Interviewer: The target is a Uma2 family endonuclease from Cryptosporangium phraense: MSSPARERGVSVSEWMAATAGDLEWVEVSDGKFVVKRLGGNPHHIVACELRNEFLRQWPESVAAAPGHWALRAFGEDHVSIARIPDVLVNGPAVRSTSIFAGTPDAVVEVWSPTNTLAEMNVKRREYRDAGAAVFLEAFLTDTFDVHLQWYVLDQGQWVLQAAAEGARELRVEGPRPFTVVPNSLLR

The starting minibinder is: MSSEEKLRKILEELDEIDEKLSDFFYIVVFYAKGKGIEGSSDIFQAIFQMKNAVKEMMKKIKELLE

Predicted structure:
């Protein structure tokens, strides 16, 4: 049974109540609830290690794994797009509120083979339109290899600045220096 | 269709191509590289180069519309 779209999105209270449950988290896209399935331990390890790398290399940053982010709000009490990215990086607002409503410095998604192309494309567009400065996609394969793609927002478009896999170092200069060896994220 | 309208249509098509290239990354990473298929790293690098070329084309077309 599909959830009906609400004209003004859903209330923040409804979203928090829906996502407080079981093994599944709930996101909001185009005013509709969408289930976000939790990954296994390797997925969580990659997310946590990426959070740690952001904190180490971008030392004034605050990072959550995962984070709650209201990308598009309607009024003060409703959201039409709300996501729970695997890592959310930005300043003090993440520490001081249950839900971040600003523009993050970086958003990370850790993808597995069970994620669909449609789901991935919707999130890429949503994060672009919300103005995230960096979108880091991590791909965790069935053989526990990690592949990384670093996108920077430039004039309303995702620009792929670097990609790396396995033991090869990912190194970028923009918007801030960052370096990581993908397979080191799964020690 | 005016020249401006044709250029804006090309930008829409390039954006769709970029999405398809992202789909190809997904397929190459999870299907080819994850299965150890020979040549998959070359395909991955080719897709990376193609996405950069699409971005440069879009940038130049936007300059023409200015």
């Amino acid at each position: 049974m599909s959830s009906p779209a609400r004209e003004r999105g859903v209330s923040v209270s409804e979203w928090m109540a829906a996502t407080a449950g079981d093994l599944e988290w709930v996101e909001v896209s185009d005013g509709k609830f969408v289930v976000k399935r939790l990954g296994g331990n390797p997925h969580h390890i990659v997310a946590c290690e990426l959070r740690n790398e952001f904190l180490r290399q971008w030392p004034e940053s605050v990072a959550a794994a995962p984070g709650h982010w209201a990308l598009r709000a309607f009024g003060e009490d409703h959201v039409s797009i709300a996501r729970i990215p695997d890592v959310l990086v930005n300043g003090p607002a993440v520490r001081s509120t249950s839900i971040f409503a600003g523009t993050p410095d970086a958003v990370v998604e850790v993808w597995s083979p069970t994620n669909t192309l449609a789901e991935m494309n919707v999130k890429r567009r949503e994060y672009r339109d919300a103005g995230a400065a960096v979108f880091l996609e991590a791909f965790l394969t069935d053989t526990f290899d990690v592949h990384l793609q670093w996108y920077v927002l430039d004039q309303g478009q995702w620009v792929l600045q670097a990609a790396a896999e396995g033991a090869r170092e990912l190194r970028v200069e923009g918007p801030r220096p960052f370096t990581v060896v993908p397979n080191s994220l799964l020690r | 269709m005016s020249s401006e309208e044709k250029l804006r249509k090309i930008l829409e098509e390039l954006d769709e191509i970029d999405e398809k290239l992202s789909d190809f990354f997904y397929i190459v990473v999870f299907y080819a590289k994850g299965k150890g298929i020979e040549g998959s790293s070359d395909i991955f690098q080719a897709i990376f180069q193609m996405k950069n070329a699409v971005k440069e084309m879009m940038k130049k077309i936007k300059e023409l519309l200015e």

Designer: Every structure here, and every mutation's effect, is predicted rather than measured.

Interviewer: Binder Asp23 touches target Leu117 and hydrogen-bonds to Asn121, while binder Tyr31 has no steady contact. What's the verdict on p.Asp23Asn with p.Tyr31His?

Designer: Favorable: stronger predicted binding, so both carry forward. Asn23 keeps the same partners and His31 finds none, so the contacts don't explain the gain.

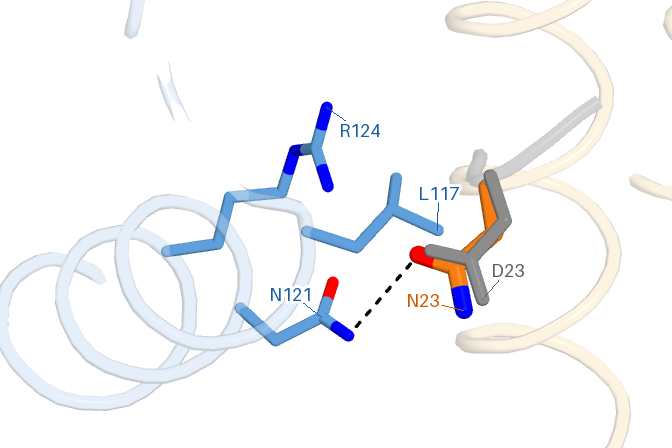
The p.Asp23Asn site, with the old side chain gray, the new one orange, and target Leu117, Asn121 and Arg124 blue. Dashes in these pictures mark polar contacts in a single prediction; the description keeps to bonds found in a majority of the models.

Interviewer: Binder Asn23 has those partners, and Tyr26 lies against target Leu117 and Met120, hydrogen-bonding to the Pro113 and Asn115 backbones. Which way do p.Asn23Val and p.Tyr26Gln shift affinity?

Designer: Neither way; predicted affinity is about unchanged, and they aren't kept. Both positions lose steady contact, but the binder docks differently, which may compensate.

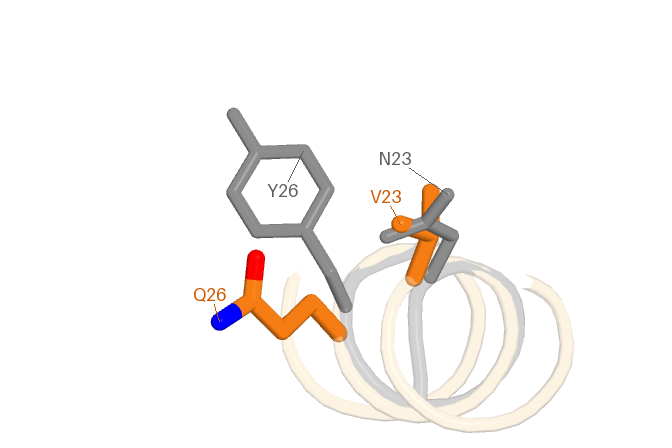
The p.Tyr26Gln and p.Asn23Val sites, with the old binder overlaid on the new pose.

Interviewer: Binder Lys33 forms a salt bridge with target Glu165, and binder Lys51 grazes target Tyr151. Do p.Lys33His and p.Lys51Tyr strengthen the hold?

Designer: No, modelled binding stays roughly level, so neither is adopted. His33 meets target His147 and Glu165, and Tyr51 hydrogen-bonds to the target's Trp158 and Leu160 backbones. Losses elsewhere, including a salt bridge to target Arg128, may offset that.

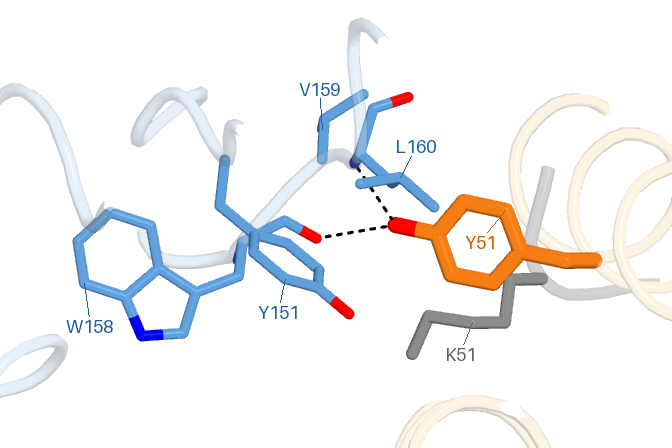
The p.Lys51Tyr site beside target Tyr151, Trp158, Val159 and Leu160.

Interviewer: Binder Phe30 nestles among target Trp111, Ser112, Pro113, Phe139 and Thr141, while binder Glu19 and Lys33 pair with target Arg125 and Glu165. Are p.Glu19Gln, p.Phe30Met and p.Lys33Asn likely to hurt?

Designer: Yes, they are predicted to hurt, and no reliable pose emerges. Removing two salt bridges and an aromatic ring together may cost too much.

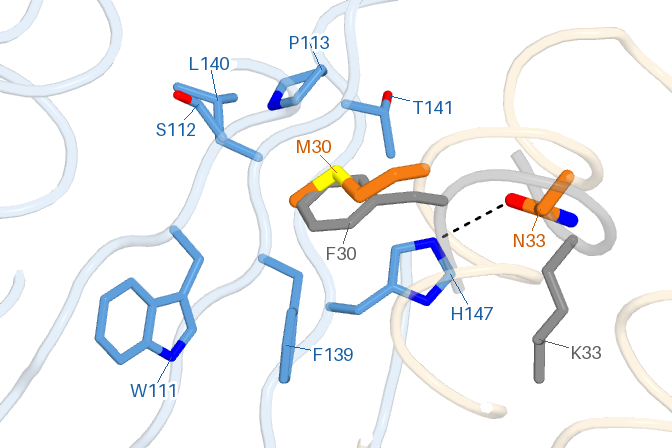
The p.Phe30Met and p.Lys33Asn sites near target Trp111, Pro113, Phe139 and His147.

Interviewer: Binder Phe30 occupies that pocket, Lys35 brushes target Asp142, and binder Met58 touches target Gln157. What's the verdict on p.Phe30Tyr, p.Lys35Gln and p.Met58Leu?

Designer: Unfavorable: much weaker predicted binding, with the placement uncertain. The pocket may not accommodate tyrosine's hydroxyl, though the other mutations could be responsible.

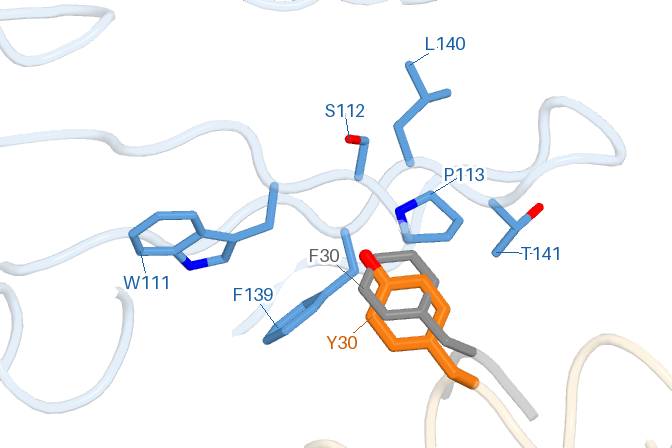
The p.Phe30Tyr site among target Trp111, Pro113, Phe139 and Thr141.

Interviewer: Where does affinity go with p.Phe30Trp, in the same pocket, and p.Phe44Met, which replaces a ring resting on target His147 and Ala163?

Designer: Downward, in the prediction. There is no dependable pose, but tryptophan may be too bulky, or the binder may miss Phe44's ring.

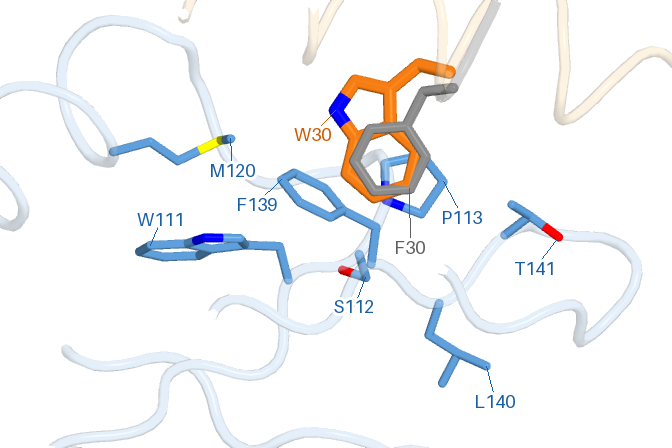
The p.Phe30Trp site among target Trp111, Pro113, Met120 and Phe139.

Interviewer: Binder Asn23 contacts target Leu117 and Asn121, and binder Phe48 leans on target Leu160. Do p.Asn23Trp and p.Phe48Met tighten the hold?

Designer: No, predicted binding gets far weaker, and the docking is unresolved. Tryptophan may crowd a site suited to a small polar residue, but its effect isn't isolated.

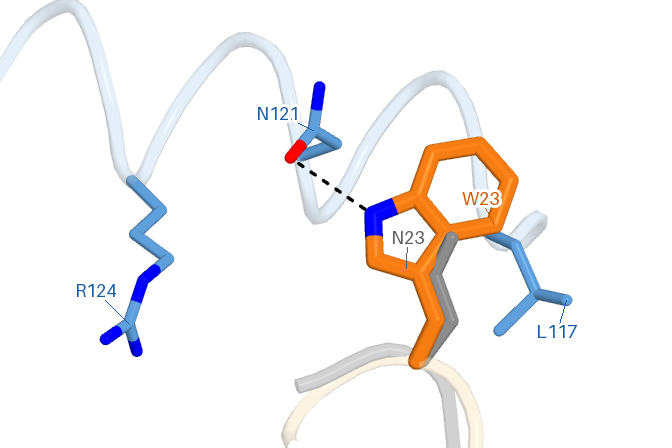
The p.Asn23Trp site beside target Leu117, Asn121 and Arg124.

Interviewer: Binder Phe30 still fills its pocket, and Lys62 hydrogen-bonds to the target's Gln155 backbone. Would p.Phe30Leu with p.Lys62Leu harm the interaction?

Designer: No, they are expected to help greatly, giving the best design so far. The pose shifts: Leu30 touches only target Pro113, and Leu62 meets target Asp154 and Gln155. Binder Asp15 gains a salt bridge and a backbone hydrogen bond with target Arg124. That reseating may explain the gain, though neither mutation earns sole credit.

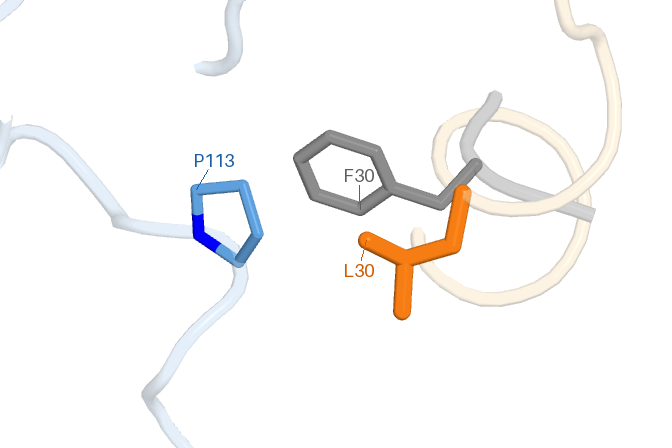
The p.Phe30Leu site beside target Pro113, with the old binder overlaid on the new pose.

Interviewer: Binder Arg8 now hydrogen-bonds to target Gln155, binder Asp15 pairs with target Arg124 and Arg128, and binder Phe48 touches target Gln149 and Ala163. What's the verdict on p.Arg8Gln, p.Asp15Glu and p.Phe48Tyr?

Designer: Unfavorable: weaker computed binding. Gln8 bonds to the target's Gln155 backbone and Tyr48 to target His147, but binder positions 15, 18 and 19 all lose contacts with target Arg124. The longer glutamate may fit that charged network poorly.

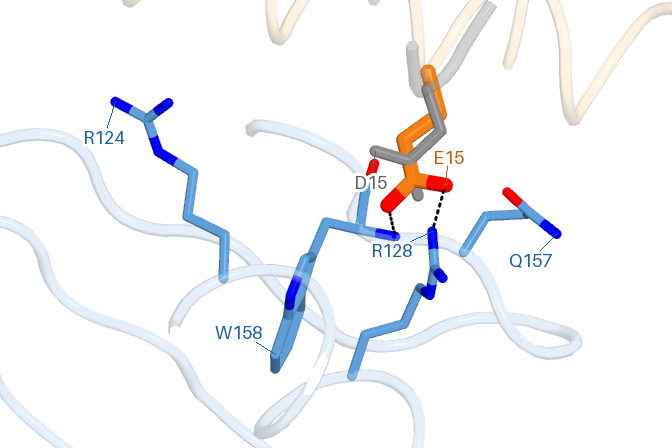
The p.Asp15Glu site near target Arg124, Arg128, Gln157 and Trp158.

Interviewer: Binder Asp18 pairs with target Arg124 and hydrogen-bonds to Tyr151, while binder Met58 rests on target Val159. Which way do p.Asp18Leu and p.Met58Arg move affinity?

Designer: Sharply downward, as modelled. The binder sits differently, and neither new residue makes steady contact. Leucine cannot replace aspartate's polar bonds, and arginine may suit the nonpolar valine poorly.

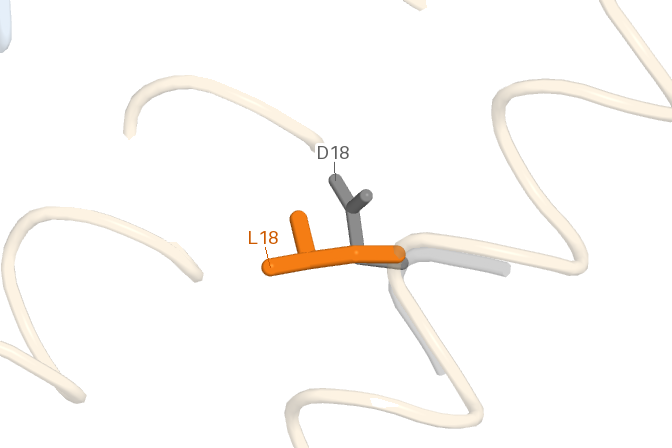
The p.Asp18Leu site, with the old binder overlaid on the new pose.

Interviewer: Binder Phe48 lies on target Gln149 and Ala163, and binder Met58 on target Val159. Do p.Phe48Met and p.Met58Gln strengthen binding?

Designer: No, predicted binding stays about where it is, and they aren't kept. Met48 only skims the target. Gln58 adds a hydrogen bond to the target's Trp158 backbone while binder Asp15 loses its own, possibly an even trade.

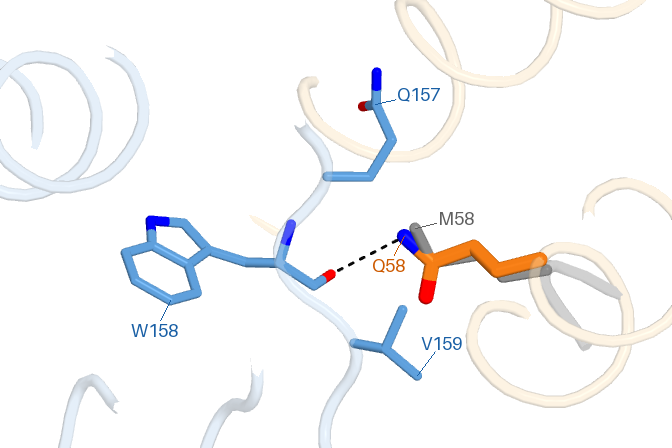
The p.Met58Gln site beside target Gln157, Trp158 and Val159.

Interviewer: Binder Ser22 hydrogen-bonds to target Tyr151, binder Lys33 grazes target Asp142, and binder Phe44 touches target His147. Are p.Ser22Tyr, p.Lys33Tyr and p.Phe44Pro likely to hurt?

Designer: Yes, the predicted harm is large, with no trustworthy pose. Tyrosine may not fit in serine's space, and proline may disrupt the binder's second helix.

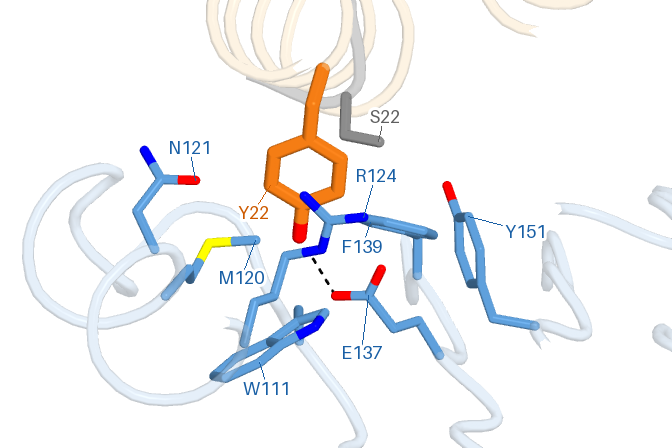
The p.Ser22Tyr site among target Met120, Arg124, Phe139 and Tyr151.

Interviewer: Binder Tyr26 touches target Trp111, Leu117, Met120 and Phe139 and bonds to the Ser112 backbone. Binder Val29 meets target Thr141, and binder Phe48 meets target Gln149 and Ala163. What's the verdict on p.Tyr26Phe, p.Val29Phe and p.Phe48Met?

Designer: Favorable: stronger predicted binding, making this variant the best design so far. Phe26 keeps most of its neighbors, Phe29 spans target Phe139, Thr141, Asp145 and His147, and Met48 touches target His147 and Gln149. Binder Leu30 also reaches more of its pocket. Fuller nonpolar packing probably helps, though the mutations' shares are unknown.

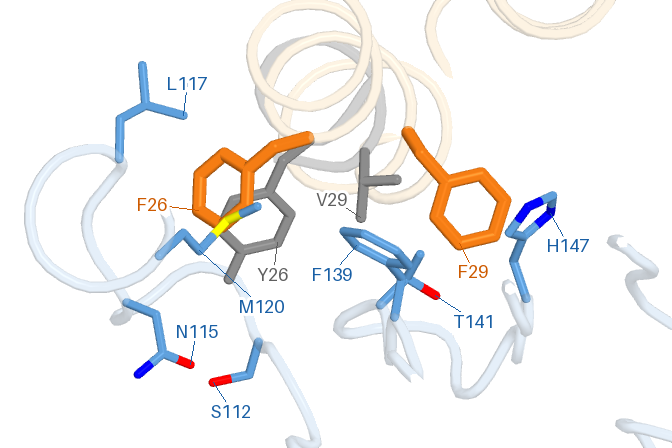
The p.Tyr26Phe and p.Val29Phe sites near target Leu117, Met120, Phe139 and His147.

Interviewer: Binder Phe26 touches target Asn115, Leu117, Met120 and Phe139, and binder Leu30 sits in the target's Trp111 pocket. Where do p.Phe26Met and p.Leu30Phe send affinity?

Designer: Neither up nor down appreciably, by prediction, so they are left out. Met26 trades target Phe139 for Thr116, and Phe30 keeps leucine's partners. Similar nonpolar coverage may explain the tie.

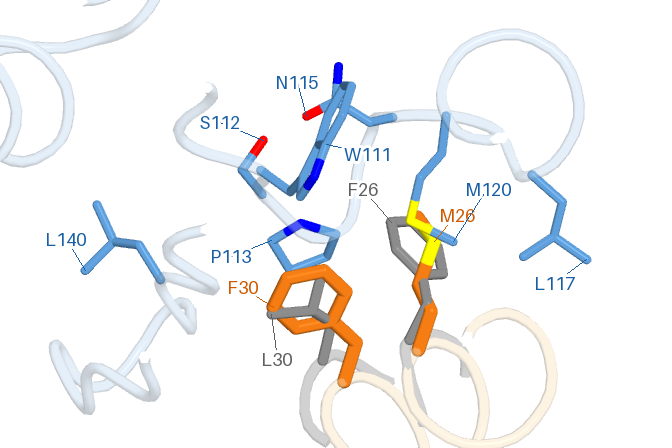
The p.Leu30Phe and p.Phe26Met sites near target Trp111, Pro113, Leu117 and Met120.

Interviewer: Binder Lys33 pairs with target Asp145. Binder Lys51 hydrogen-bonds to target Gln149 and Tyr151, though close to the like-charged Arg124. Do p.Lys33Tyr and p.Lys51Leu improve the hold?

Designer: No, modelled binding gets much weaker. In a different pose, Tyr33 lodges by target Pro113 and Phe139, and Leu51 has no steady partner. The lysines' polar bonds may help keep the binder aligned.

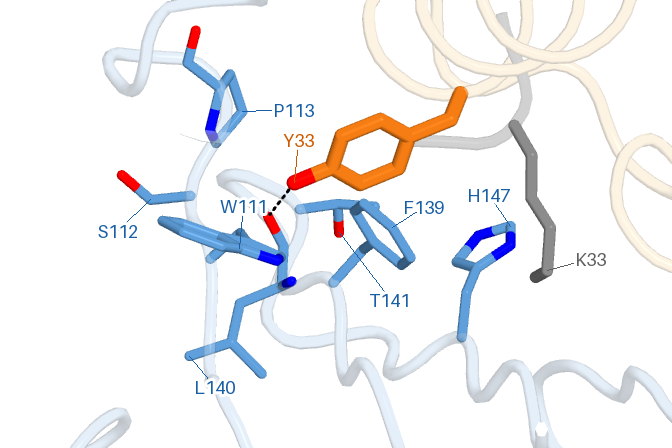
The p.Lys33Tyr site near target Pro113, Phe139, Leu140 and His147, with the old binder overlaid on the new pose.

Interviewer: With binder Leu30 in its pocket and Met58 against target Val159, would p.Leu30Phe and p.Met58Gln hurt?

Designer: No, the predicted interaction stays about the same, and neither is kept. Phe30 retains the pocket contacts, and Gln58 again bonds to the target's Trp158 backbone as binder Asp15 lets go. Both look like even exchanges.

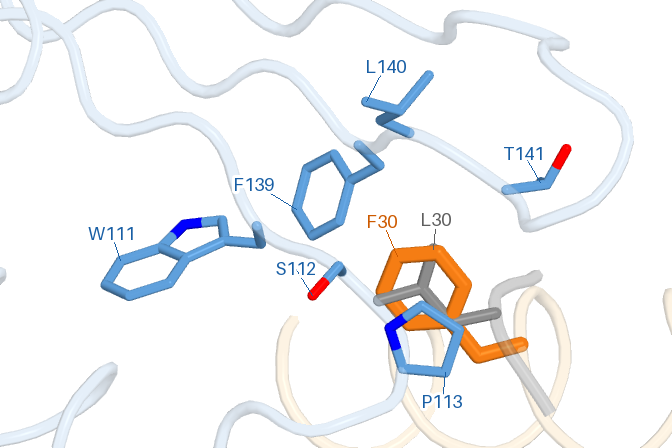
The p.Leu30Phe site among target Trp111, Pro113, Phe139 and Thr141.

Interviewer: Which design comes out best overall?

Designer: The one carrying p.Asp23Asn, p.Tyr26Phe, p.Val29Phe, p.Phe30Leu, p.Tyr31His, p.Phe48Met and p.Lys62Leu, predicted to bind far better than the start: MSSEEKLRKILEELDEIDEKLSNFFFIVFLHAKGKGIEGSSDIFQAIMQMKNAVKEMMKKILELLE

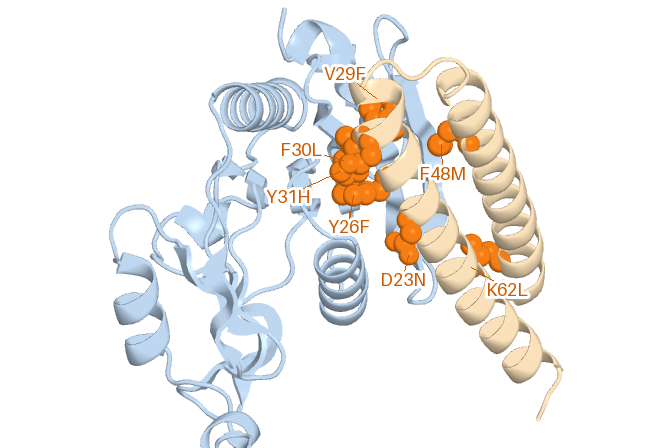
The final complex, with the target pale blue, the binder pale orange and the mutated side chains as orange spheres.

Interviewer: What does this target want from a binder?

Designer: The predictions favor a first helix with a nonpolar patch and an acidic one. Binder Phe26, Phe29 and Leu30 cover the target around Trp111, Leu117, Met120 and Phe139, and in that setting phenylalanine also seems acceptable at 30. Binder Asp15, Asp18 and Glu19 engage target Arg124, Arg125 and Arg128.

Around these, the predictions favor small polar residues at binder positions 22 and 23, lysines at 33 and 51, and second-helix packing from Met48, Met58 and Leu62, with glutamine tolerated at 58.

They disfavor variants that disturb the acidic patch or put bulky rings at 22 or 23, tyrosine or tryptophan at 30, tyrosine at 33, or proline at 44. Since every variant combines mutations, each single-position preference remains an inference.